# Antibody Fv substitutions against the addiction module toxin RelE

The target was the addiction module toxin RelE from Pseudomonadota.

Target sequence (residues cited without a prefix): MRVSFNPEALAEAEEATRWYRDNGGSSPSRAFTQELRRVVLLASEQPGIGNAGLHGTVRLYFKRFPYTLVFRIQGESVRVIAIAHQSRRPGYWVERR

Starting Fv (heavy chain H: and light chain L:, each numbered sequentially): VH: QVQLQQSGPRLVRPSQTLSLTCAISGDSVHGGRRYWNWIRQSPSRGLEWLGYTKPGSSIENDYAVSVKSRITVNPDTSRNQFTLQLNSVTPEDTALYYCARGTTRSHLAYWGQGTLVTVSS VL: QSALTQPASVSGSPGQSITISCTGTSSDVIADDGVSWYQQHPDKAPKVLLYYAMFLWSGVSSRFSGSKSGNTASLTISGLQAEDQADYHCSSLGSSDQLVFGGGTKLTVL

In silico complex, binder last:
Amino acid sequence: MRVSFNPEALAEAEEATRWYRDNGGSSPSRAFTQELRRVVLLASEQPGIGNAGLHGTVRLYFKRFPYTLVFRIQGESVRVIAIAHQSRRPGYWVERR
Amino acid sequence: QVQLQQSGPRLVRPSQTLSLTCAISGDSVHGGRRYWNWIRQSPSRGLEWLGYTKPGSSIENDYAVSVKSRITVNPDTSRNQFTLQLNSVTPEDTALYYCARGTTRSHLAYWGQGTLVTVSS
Amino acid sequence: QSALTQPASVSGSPGQSITISCTGTSSDVIADDGVSWYQQHPDKAPKVLLYYAMFLWSGVSSRFSGSKSGNTASLTISGLQAEDQADYHCSSLGSSDQLVFGGGTKLTVL
């Protein structure tokens, strides 16, 4: 399946990557981006995997990082709605398309 | 649909200030998480990022080291545009100038049409 | 000199696949940040193809794909077509979080 990101979700990915680089260096930053790619590819290859979420979304948890991939299936594509830190309020992304 | 339309002079004399304008339609310069960039292109240097403005609760700017002492990028909410000012230009500033909107700092999805600026006597 | 190195030119025939590389000149240039790829036809502005090394921008053909290994990102174009003849640029954030572009690659479709 194709993958596309809501612009705010893409900004969240960049913010998280930078945070790990600033606070842990290139090693944890690289591990985060590798896990992000793994989870996004998993969603695109097995879109039925994951836990059902609010407003027609599906959730996949990151391994070893406190983040959740929130996405929707749109026809033949996966739309990433949020790269959500687990301390954020559930559904803060609800108006994202 | 987001469109960026550039305007400004095509000939500037050395030591003067180069001023270009990028008018925005289909989006607001102030209303989102947008990076409003200027990039230039020349045969000798290729694509060269110059800087951005990111309006918000406070304005965030960042500029390339090579031009930081001479450059200003400003949003103009009332005209829904943003501008480039590059002071003290030399012939080395001759280039094709682009404005561009980024969703993040790392990728630029929407570009203006380009303005070829020649710096010469 | 660019912090991102691309081959100056590549060529291929219609229907073939080609790959364009983009390598950081230091180990941290593209290690953890999204690499973007742009297509630029003559006298046109660059058009974004890929972001975060591998994700297609809206409306971009699935014949374009991207990958990243170590300090090298790759753009692959499958099923090469005449309209793919263009300049291709990679970009990344540098170590000071400033945007840098590769020197560009001219693709010729024979």
């Amino acid at each position: 399946m194709r993958v596309s990101f809501n612009p705010e979700a893409l900004a969240e990915a960049e913010e998280a990557t930078r945070w790990y680089r600033d606070n842990g260096g290139s090693s944890p930053s690289r591990a985060f981006t590798q896990e992000l790619r793994r989870v996004v590819l998993l969603a695109s290859e097995q879109p039925g995997i994951g836990n059902a979420g609010l407003h027609g979304t599906v959730r996949l948890y990151f391994k070893r990082f406190p983040y959740t991939l929130v996405f929707r299936i749109q026809g033949e594509s996966v739309r990433v709605i949020a790269i959500a830190h687990q301390s954020r309020r559930p559904g803060y992304w609800v108006e994202r398309r | 649909q987001v469109q960026l339309q550039q305007s400004g002079p095509r000939l500037v004399r050395p030591s003067q200030t180069l001023s270009l304008t990028c008018a925005i339609s289909g989006d607001s310069v102030h209303g989102g998480r947008r990076y409003w960039n200027w990039i230039r292109q020349s045969p000798s240097r290729g694509l060269e990022w110059l800087g951005y403005t990111k309006p918000g609760s406070s304005i965030e700017n960042d500029y390339a080291v090579s031009v930081k002492s001479r450059i200003t990028v400003n949003p103009d909410t009332s005209r829904n545009q943003f501008t480039l000012q590059l002071n003290s230009v030399t012939p080395e500033d001759t280039a094709l100038y682009y404005c561009a909107r980024g969703t993040t700092r790392s990728h630029l999805a929407y570009w203006g049409q380009g303005t070829l600026v020649t710096v010469s006597s | 000199q660019s912090a991102l190195t691309q081959p100056a030119s590549v060529s291929g025939s219609p229907g073939q696949s080609i790959t364009i590389s983009c390598t950081g000149t230091s180990s941290d240039v593209i290690a953890d940040d999204g690499v973007s790829w742009y297509q630029q036809h003559p006298d046109k502005a660059p058009k974004v193809l890929l972001y975060y090394a591998m994700f297609l921008w809206s409306g971009v053909s699935s014949r374009f794909s991207g990958s990243k290994s170590g300090n090298t990102a790759s753009l692959t174009i499958s099923g090469l077509q005449a309209e793919d003849q263009a300049d291709y640029h990679c970009s990344s954030l540098g170590s000071s979080d400033q945007l840098v572009f590769g020197g560009g690659t001219k693709l010729t479709v024979l």

All structures and binding effects described here were predicted rather than measured.

## Step 1: L:p.Ala31Arg

L:Ala31, in CDR-L1, only grazed target residues Arg30 and Thr33. Our model suggested that arginine here greatly enhanced recognition of the target, and the variant became the running best.

L:Arg31 lay against Arg21 despite their like charges. Elsewhere, H:Tyr35 gained packing and a hydrogen bond with Glu14, and L:Asp33 met Thr17. The benefit probably came from this wider resettling of the interface.

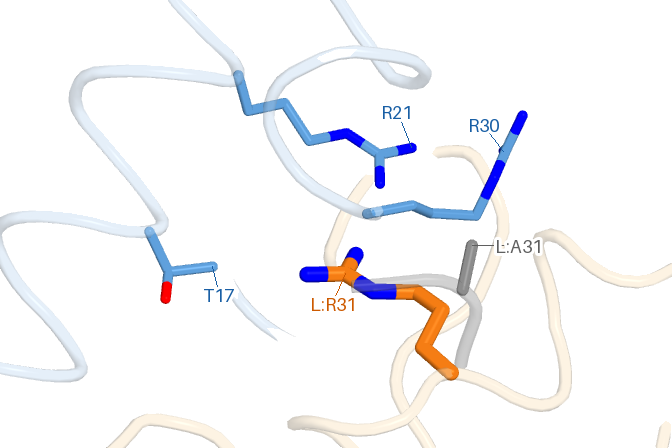
L:p.Ala31Arg with Thr17, Arg21 and Arg30, showing the old side chain in gray, the new one in orange and target residues in blue. Each close-up shows one of several predicted models, with close polar atoms joined by dashes; only those that persist from model to model count as bonds in the text.

## Step 2: L:p.Phe55Leu

L:Phe55, in CDR-L2, covered a hydrophobic patch formed by Val3, Phe5 and Val40. Leucine was modeled in its place and appeared to impair binding, so phenylalanine stayed.

Leucine reached Phe5 and Val40 but not Val3, and neighboring L:Leu56 lost contact with Arg2. The broader aromatic ring seemed better able to span this junction of strand and helix.

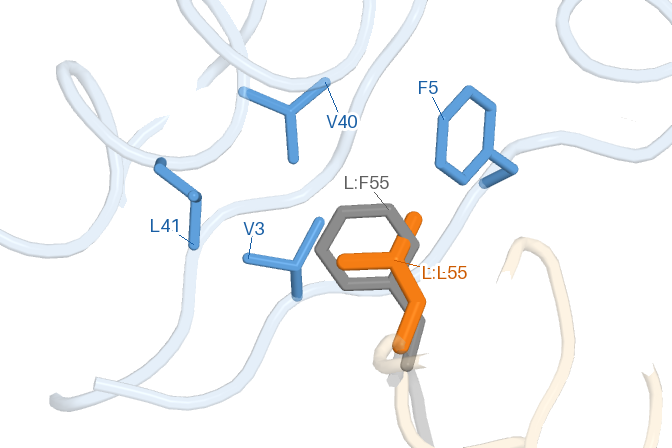
L:p.Phe55Leu with target Val3, Phe5, Val40 and Leu41.

## Step 3: L:p.Asp32Tyr

L:Asp32, in CDR-L1, rested against Thr33 and formed a salt bridge with Arg37. With tyrosine there, the binder was predicted to hold the target far more loosely than the running best did, and the substitution was dropped.

Tyrosine lay against Thr17 and Arg21, hydrogen-bonding to the latter. H:Ser106 gained a hydrogen bond to Glu14, but H:Tyr35 lost its own, and H:Arg33 lost its salt bridge to Glu15. Trading a charge pair for bulk apparently shifted the whole pose.

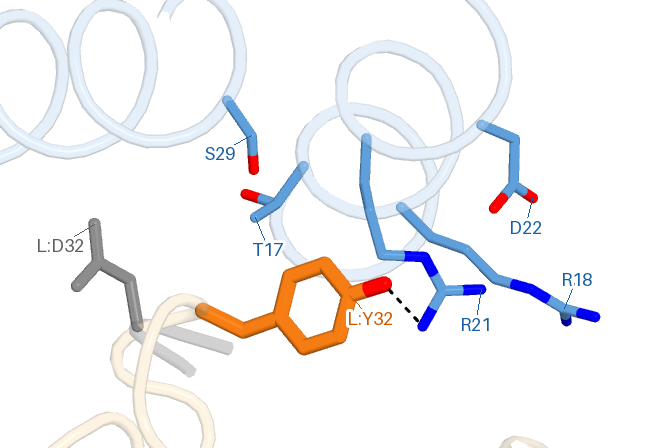
L:p.Asp32Tyr with target Thr17, Arg18, Arg21, Asp22 and Ser29, the earlier binder superimposed on the new pose.

## Step 4: H:p.Tyr35Arg

H:Tyr35, in CDR-H1, leaned on Glu14 and hydrogen-bonded to it and to Arg18. Benchmarked against the running best, the arginine variant ranked far lower for predicted binding and was set aside.

The new positive charge sat near Arg18. Although CDR-H3 gained hydrogen bonds to Glu14, the salt bridges from H:Glu60 to Arg18 and from H:Arg34 to Glu8 disappeared. Neutral tyrosine probably suited the adjoining opposite charges better.

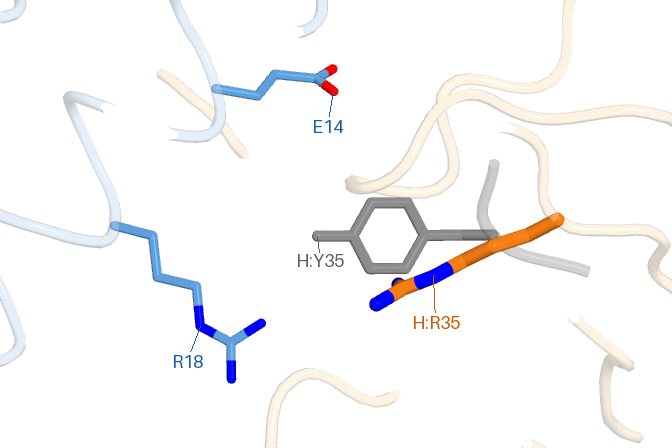
H:p.Tyr35Arg with target Glu14 and Arg18.

## Step 5: L:p.Asp33Tyr

L:Asp33, in CDR-L1, sat against Thr17 and Thr33. Our model suggested that tyrosine severely hindered recognition, so aspartate was kept.

The ring contacted Glu14 and Thr17, and the residue hydrogen-bonded to Arg21, while H:Tyr35 lost its hold on Glu14. The larger side chain may have made its contacts at the expense of more useful heavy-chain ones.

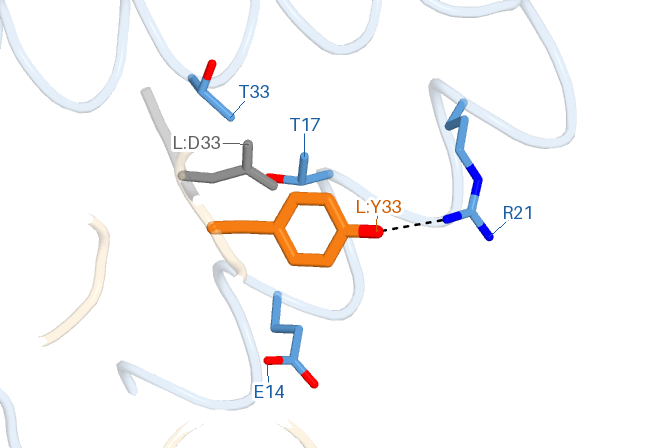
L:p.Asp33Tyr with target Glu14, Thr17, Arg21 and Thr33.

## Step 6: H:p.Arg105Gln/L:p.Phe55Leu

H:Arg105, in CDR-H3, made a salt bridge and a backbone hydrogen bond with Glu14 while lying against the like-charged Arg18. L:Phe55 covered Val3, Phe5 and Val40. Modeled together, the substitutions appeared to impair binding greatly, and neither was kept.

No reliable pose emerged from which to read contacts. Because L:p.Phe55Leu alone had cost less, removing the charge that paired with Glu14 probably added to the damage.

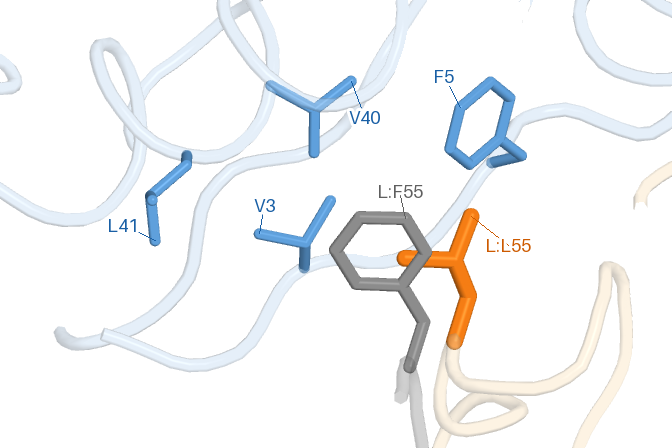
L:p.Phe55Leu in the paired variant, with target Val3, Phe5, Val40 and Leu41.

## Step 7: H:p.Arg33Ser/L:p.Asp32Tyr

H:Arg33, in CDR-H1, formed salt bridges with Glu8 and Glu15, touched Ala11 and lay near Arg96. L:Asp32 engaged Thr33 and Arg37. After these substitutions, the binder was expected to hold on far more loosely than the running best, which stayed unchanged.

Serine scarcely reached Ala11, and tyrosine settled against Ser26 and Ser29. H:Arg34 also parted from Glu8, and H:Tyr35 from Glu14. Lost charge pairing on both chains was a plausible cause, though each substitution's share was unclear.

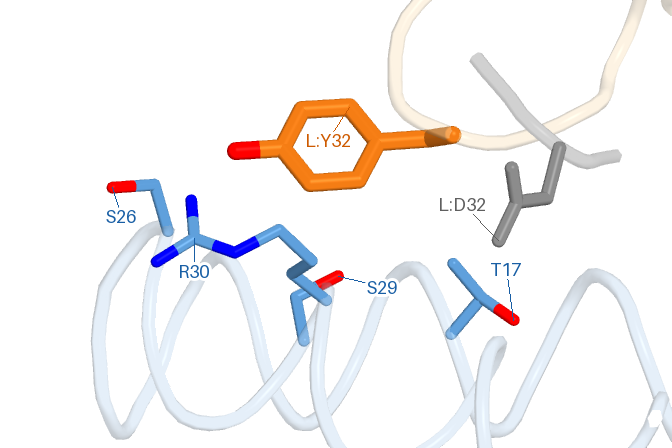
L:p.Asp32Tyr with target Thr17, Ser26, Ser29 and Arg30, the earlier binder superimposed on the new pose.

## Step 8: H:p.Tyr35Gln/H:p.Thr104His

H:Tyr35 linked Glu14 and Arg18, while H:Thr104, in CDR-H3, nestled against Leu10 and Glu14. Compared with the running best, the double variant ranked far lower for computed binding and was discarded.

The complex could not be modeled with confidence. Losing the tyrosine ring or crowding the threonine site could have disturbed the fit around Glu14, but neither substitution was tested alone.

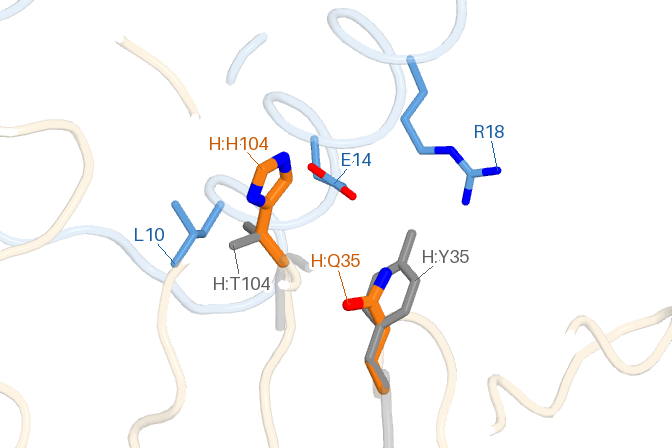
H:p.Tyr35Gln/H:p.Thr104His with target Leu10, Glu14 and Arg18, the variant superimposed on the earlier design's pose.

## Step 9: H:p.Arg33Ser/L:p.Asp33Asn

H:Arg33 paired with Glu8 and Glu15, and L:Asp33 touched Thr17 and Thr33. Our model suggested that replacing them with serine and asparagine strongly hindered recognition, so the running best stood.

Serine only brushed Ala11 and Glu15, while asparagine retained Thr33. H:Arg34 lost its salt bridge to Glu8, and H:Tyr35 its packing against Glu14. The missing salt bridges probably mattered, although the light-chain substitution may also have contributed.

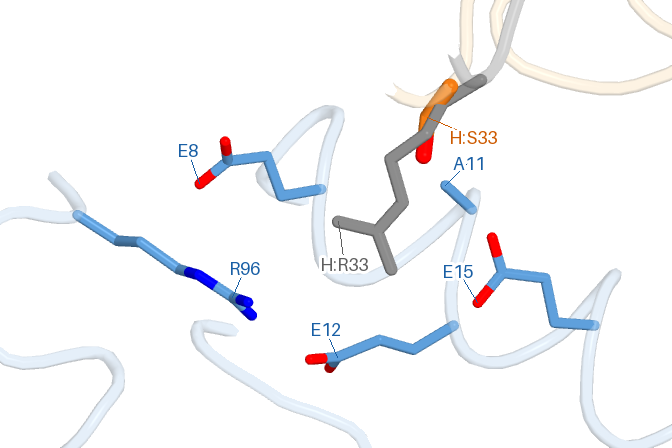
H:p.Arg33Ser with target Glu8, Ala11, Glu12, Glu15 and Arg96.

## Step 10: H:p.Arg105Glu

H:Arg105 paired with Glu14 and lay alongside Arg18. The modeled charge reversal appeared to impair binding severely and was not carried forward.

The variant had no dependable pose. Glutamate might in principle have attracted Arg18, but the result suggested that complementing Glu14 mattered more, consistent with the glutamine-containing variant in step 6.

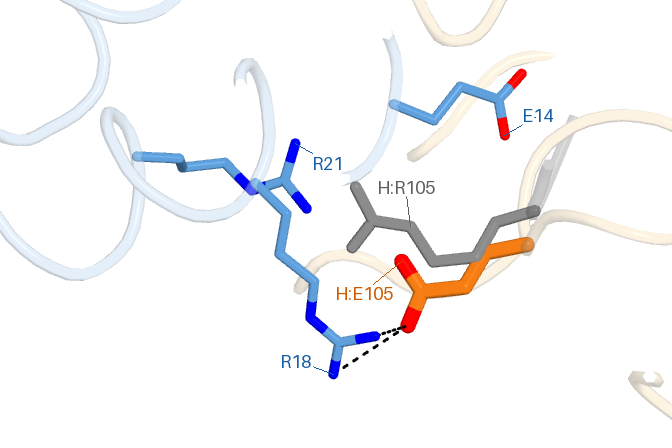
H:p.Arg105Glu with target Glu14, Arg18 and Arg21.

## Step 11: H:p.Thr103Ile

H:Thr103, in CDR-H3, rested on Leu10 and Ala11. With isoleucine there, the binder was predicted to hold the target more tightly than the running best did, and the substitution was carried forward with L:p.Ala31Arg.

Isoleucine kept those contacts and added Pro7, while L:Asp28 gained a salt bridge to Arg21. Exchanging a hydroxyl for more hydrocarbon, with the branched shape preserved, likely suited this nonpolar stretch of helix.

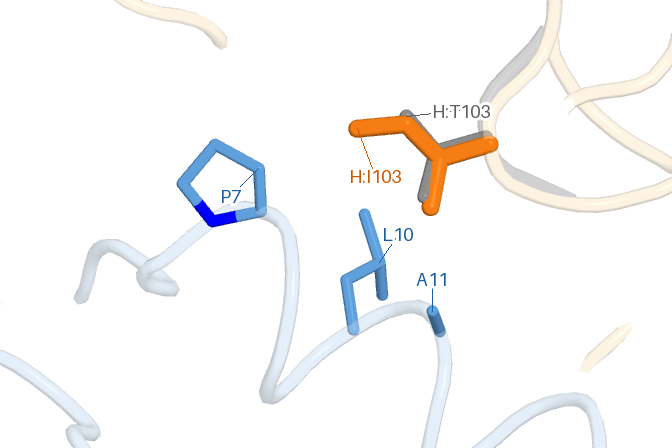
H:p.Thr103Ile with target Pro7, Leu10 and Ala11.

## Step 12: H:p.Tyr35Asp

H:Tyr35 still hydrogen-bonded to Glu14 and Arg18. Benchmarked against the new running best, the aspartate variant ranked far lower for predicted binding, and tyrosine remained.

Its placement was too uncertain to assign contacts. Aspartate was plausibly too short to bridge the site and liable to repel Glu14. Either charge had now fared poorly here, pointing to a preference for the neutral, hydrogen-bonding ring.

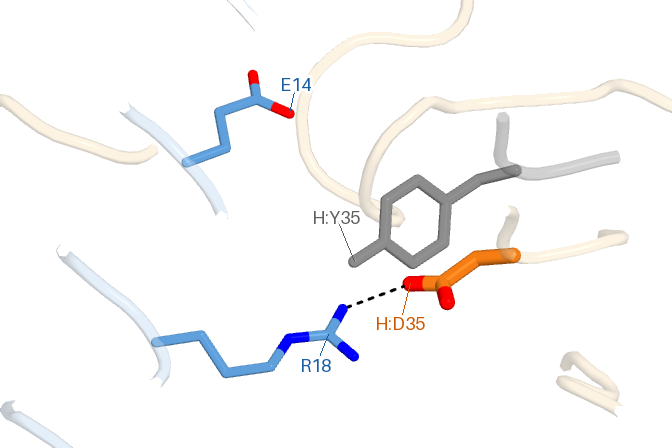
H:p.Tyr35Asp with target Glu14 and Arg18.

## Step 13: H:p.Arg33Ser

H:Arg33 lay over Ala11 and paired with Glu8 and Glu15. Our model suggested that serine on its own hindered recognition, so it was not adopted.

Only a faint contact with Ala11 remained, and H:Arg34 again lost Glu8. Any relief from removing a positive charge near Arg96 was apparently outweighed by the lost salt bridges.

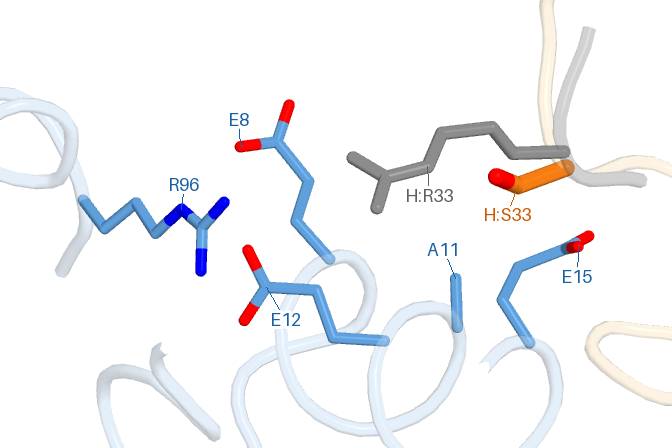
H:p.Arg33Ser with target Glu8, Ala11, Glu12, Glu15 and Arg96.

## Step 14: H:p.Arg33Asn

Asparagine next replaced the same arginine, the partner of Glu8 and Glu15. In the model it appeared to impair binding greatly, and arginine was retained.

Asparagine touched Ala11 but could form no salt bridges. H:Arg34 lost Glu8, and H:Ile103 lost Ala11. Both neutral replacements implied a need for a long, positive side chain, though the contacts did not clearly explain why asparagine cost more.

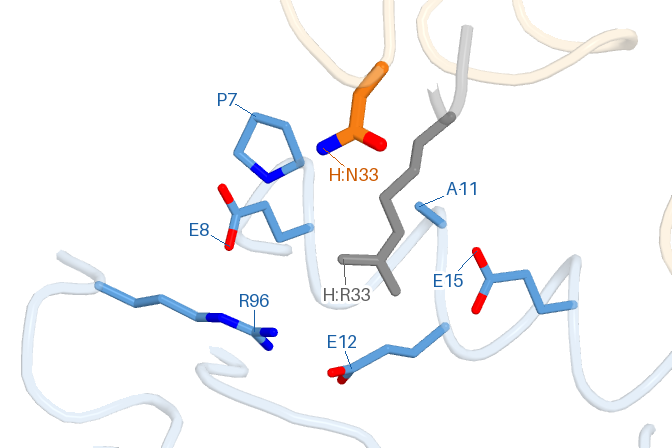
H:p.Arg33Asn with target Pro7, Glu8, Ala11, Glu12, Glu15 and Arg96.

## Step 15: L:p.Arg31Asn

L:Arg31 sat close to the like-charged Arg21. After the change to asparagine, the binder was predicted to hold on far more loosely than the running best, so arginine stayed.

Asparagine only skimmed Ser26 and Arg30, L:Asp32 picked up Thr17 and Ser29, and H:Tyr35 lost its hydrogen bonds to Glu14 and Arg18. The starting alanine design had lacked those bonds too, suggesting that arginine helped indirectly by favoring a pose that engaged H:Tyr35.

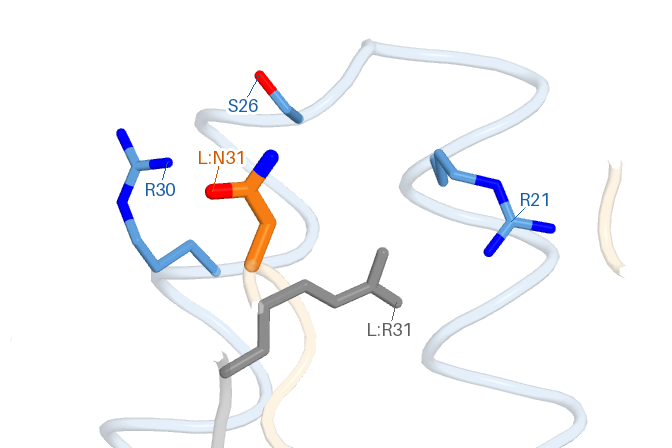
L:p.Arg31Asn with target Arg21, Ser26 and Arg30.

## Step 16: H:p.Glu60Tyr

H:Glu60, in CDR-H2, formed a salt bridge with Arg18. Set against the running best, the tyrosine variant ranked lower for computed binding and was dropped.

Tyrosine made only marginal contact with Arg18, which now had the positive H:Lys54 nearby. The glutamate had probably helped balance the charge in this basic region.

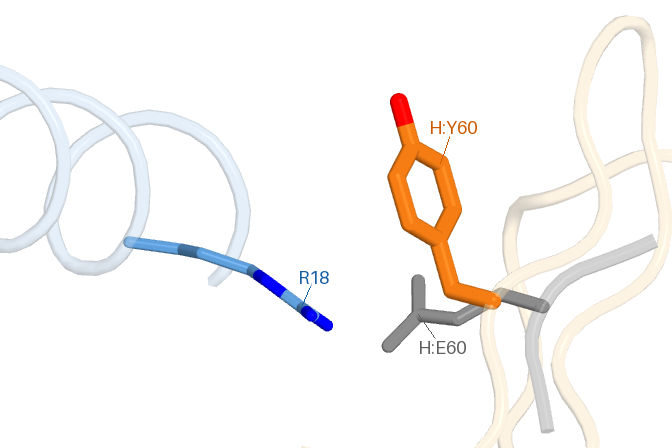
H:p.Glu60Tyr with target Arg18.

## Step 17: H:p.Trp36Ser/H:p.His107Leu

H:Trp36, in CDR-H1, had no persistent target contact, while H:His107, in CDR-H3, leaned on Leu10. Our model suggested that the substitutions together enhanced recognition, and both entered the running best.

Serine likewise made no lasting contact, and leucine only grazed Leu10. L:Ser95 regained a backbone hydrogen bond to Arg21, and L:Lys68 no longer sat near the like-charged Arg37, but H:Ile103 lost Ala11 and L:Tyr52 lost Leu10. These mixed changes did not explain the gain, and neither substitution could be credited alone.

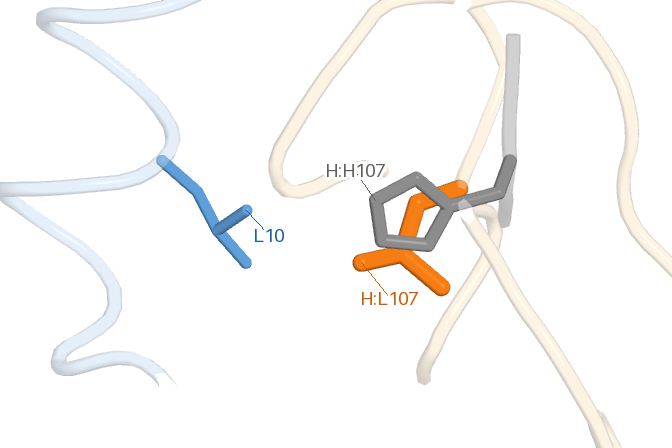
H:p.His107Leu with target Leu10.

## H:p.Trp36Ser/H:p.Thr103Ile/H:p.His107Leu/L:p.Ala31Arg

The best design overall carried these four substitutions. It ranked far above the start for predicted binding, and its interface was modeled with confidence.

Final Fv: VH: QVQLQQSGPRLVRPSQTLSLTCAISGDSVHGGRRYSNWIRQSPSRGLEWLGYTKPGSSIENDYAVSVKSRITVNPDTSRNQFTLQLNSVTPEDTALYYCARGITRSLLAYWGQGTLVTVSS VL: QSALTQPASVSGSPGQSITISCTGTSSDVIRDDGVSWYQQHPDKAPKVLLYYAMFLWSGVSSRFSGSKSGNTASLTISGLQAEDQADYHCSSLGSSDQLVFGGGTKLTVL

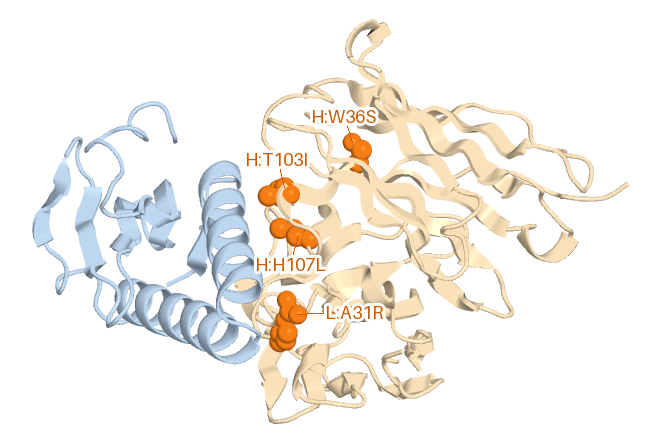
The whole final complex, with the target in pale blue, the binder in pale orange and side chains that differ from the start as orange spheres.

## What the predictions favored against RelE

Along the target helix from Pro7 to Arg21, the predictions favored matched charges: arginine at H:33 for Glu8 and Glu15, arginine at H:105 for Glu14, and glutamate at H:60 for Arg18. Tyrosine at H:35 bridged Glu14 and Arg18, while a branched hydrophobic residue at H:103 suited Pro7 and Leu10.

On the light chain, they favored an aromatic ring at L:55 over Val3, Phe5 and Val40, aspartate at L:32 facing Arg37, and the compact aspartate at L:33 beside target Thr33. Arginine at L:31 was preferred, probably for its effect on the pose. H:Ser36 and H:Leu107 were supported only as a pair.

The predictions argued against neutralizing or reversing those salt-bridging side chains, placing a charge at H:35, or putting bulky tyrosine at L:32 or L:33. A nearby like charge was not sufficient reason to remove an arginine, and new local contacts did not rescue predicted binding in any variant where H:Tyr35 let go of Glu14.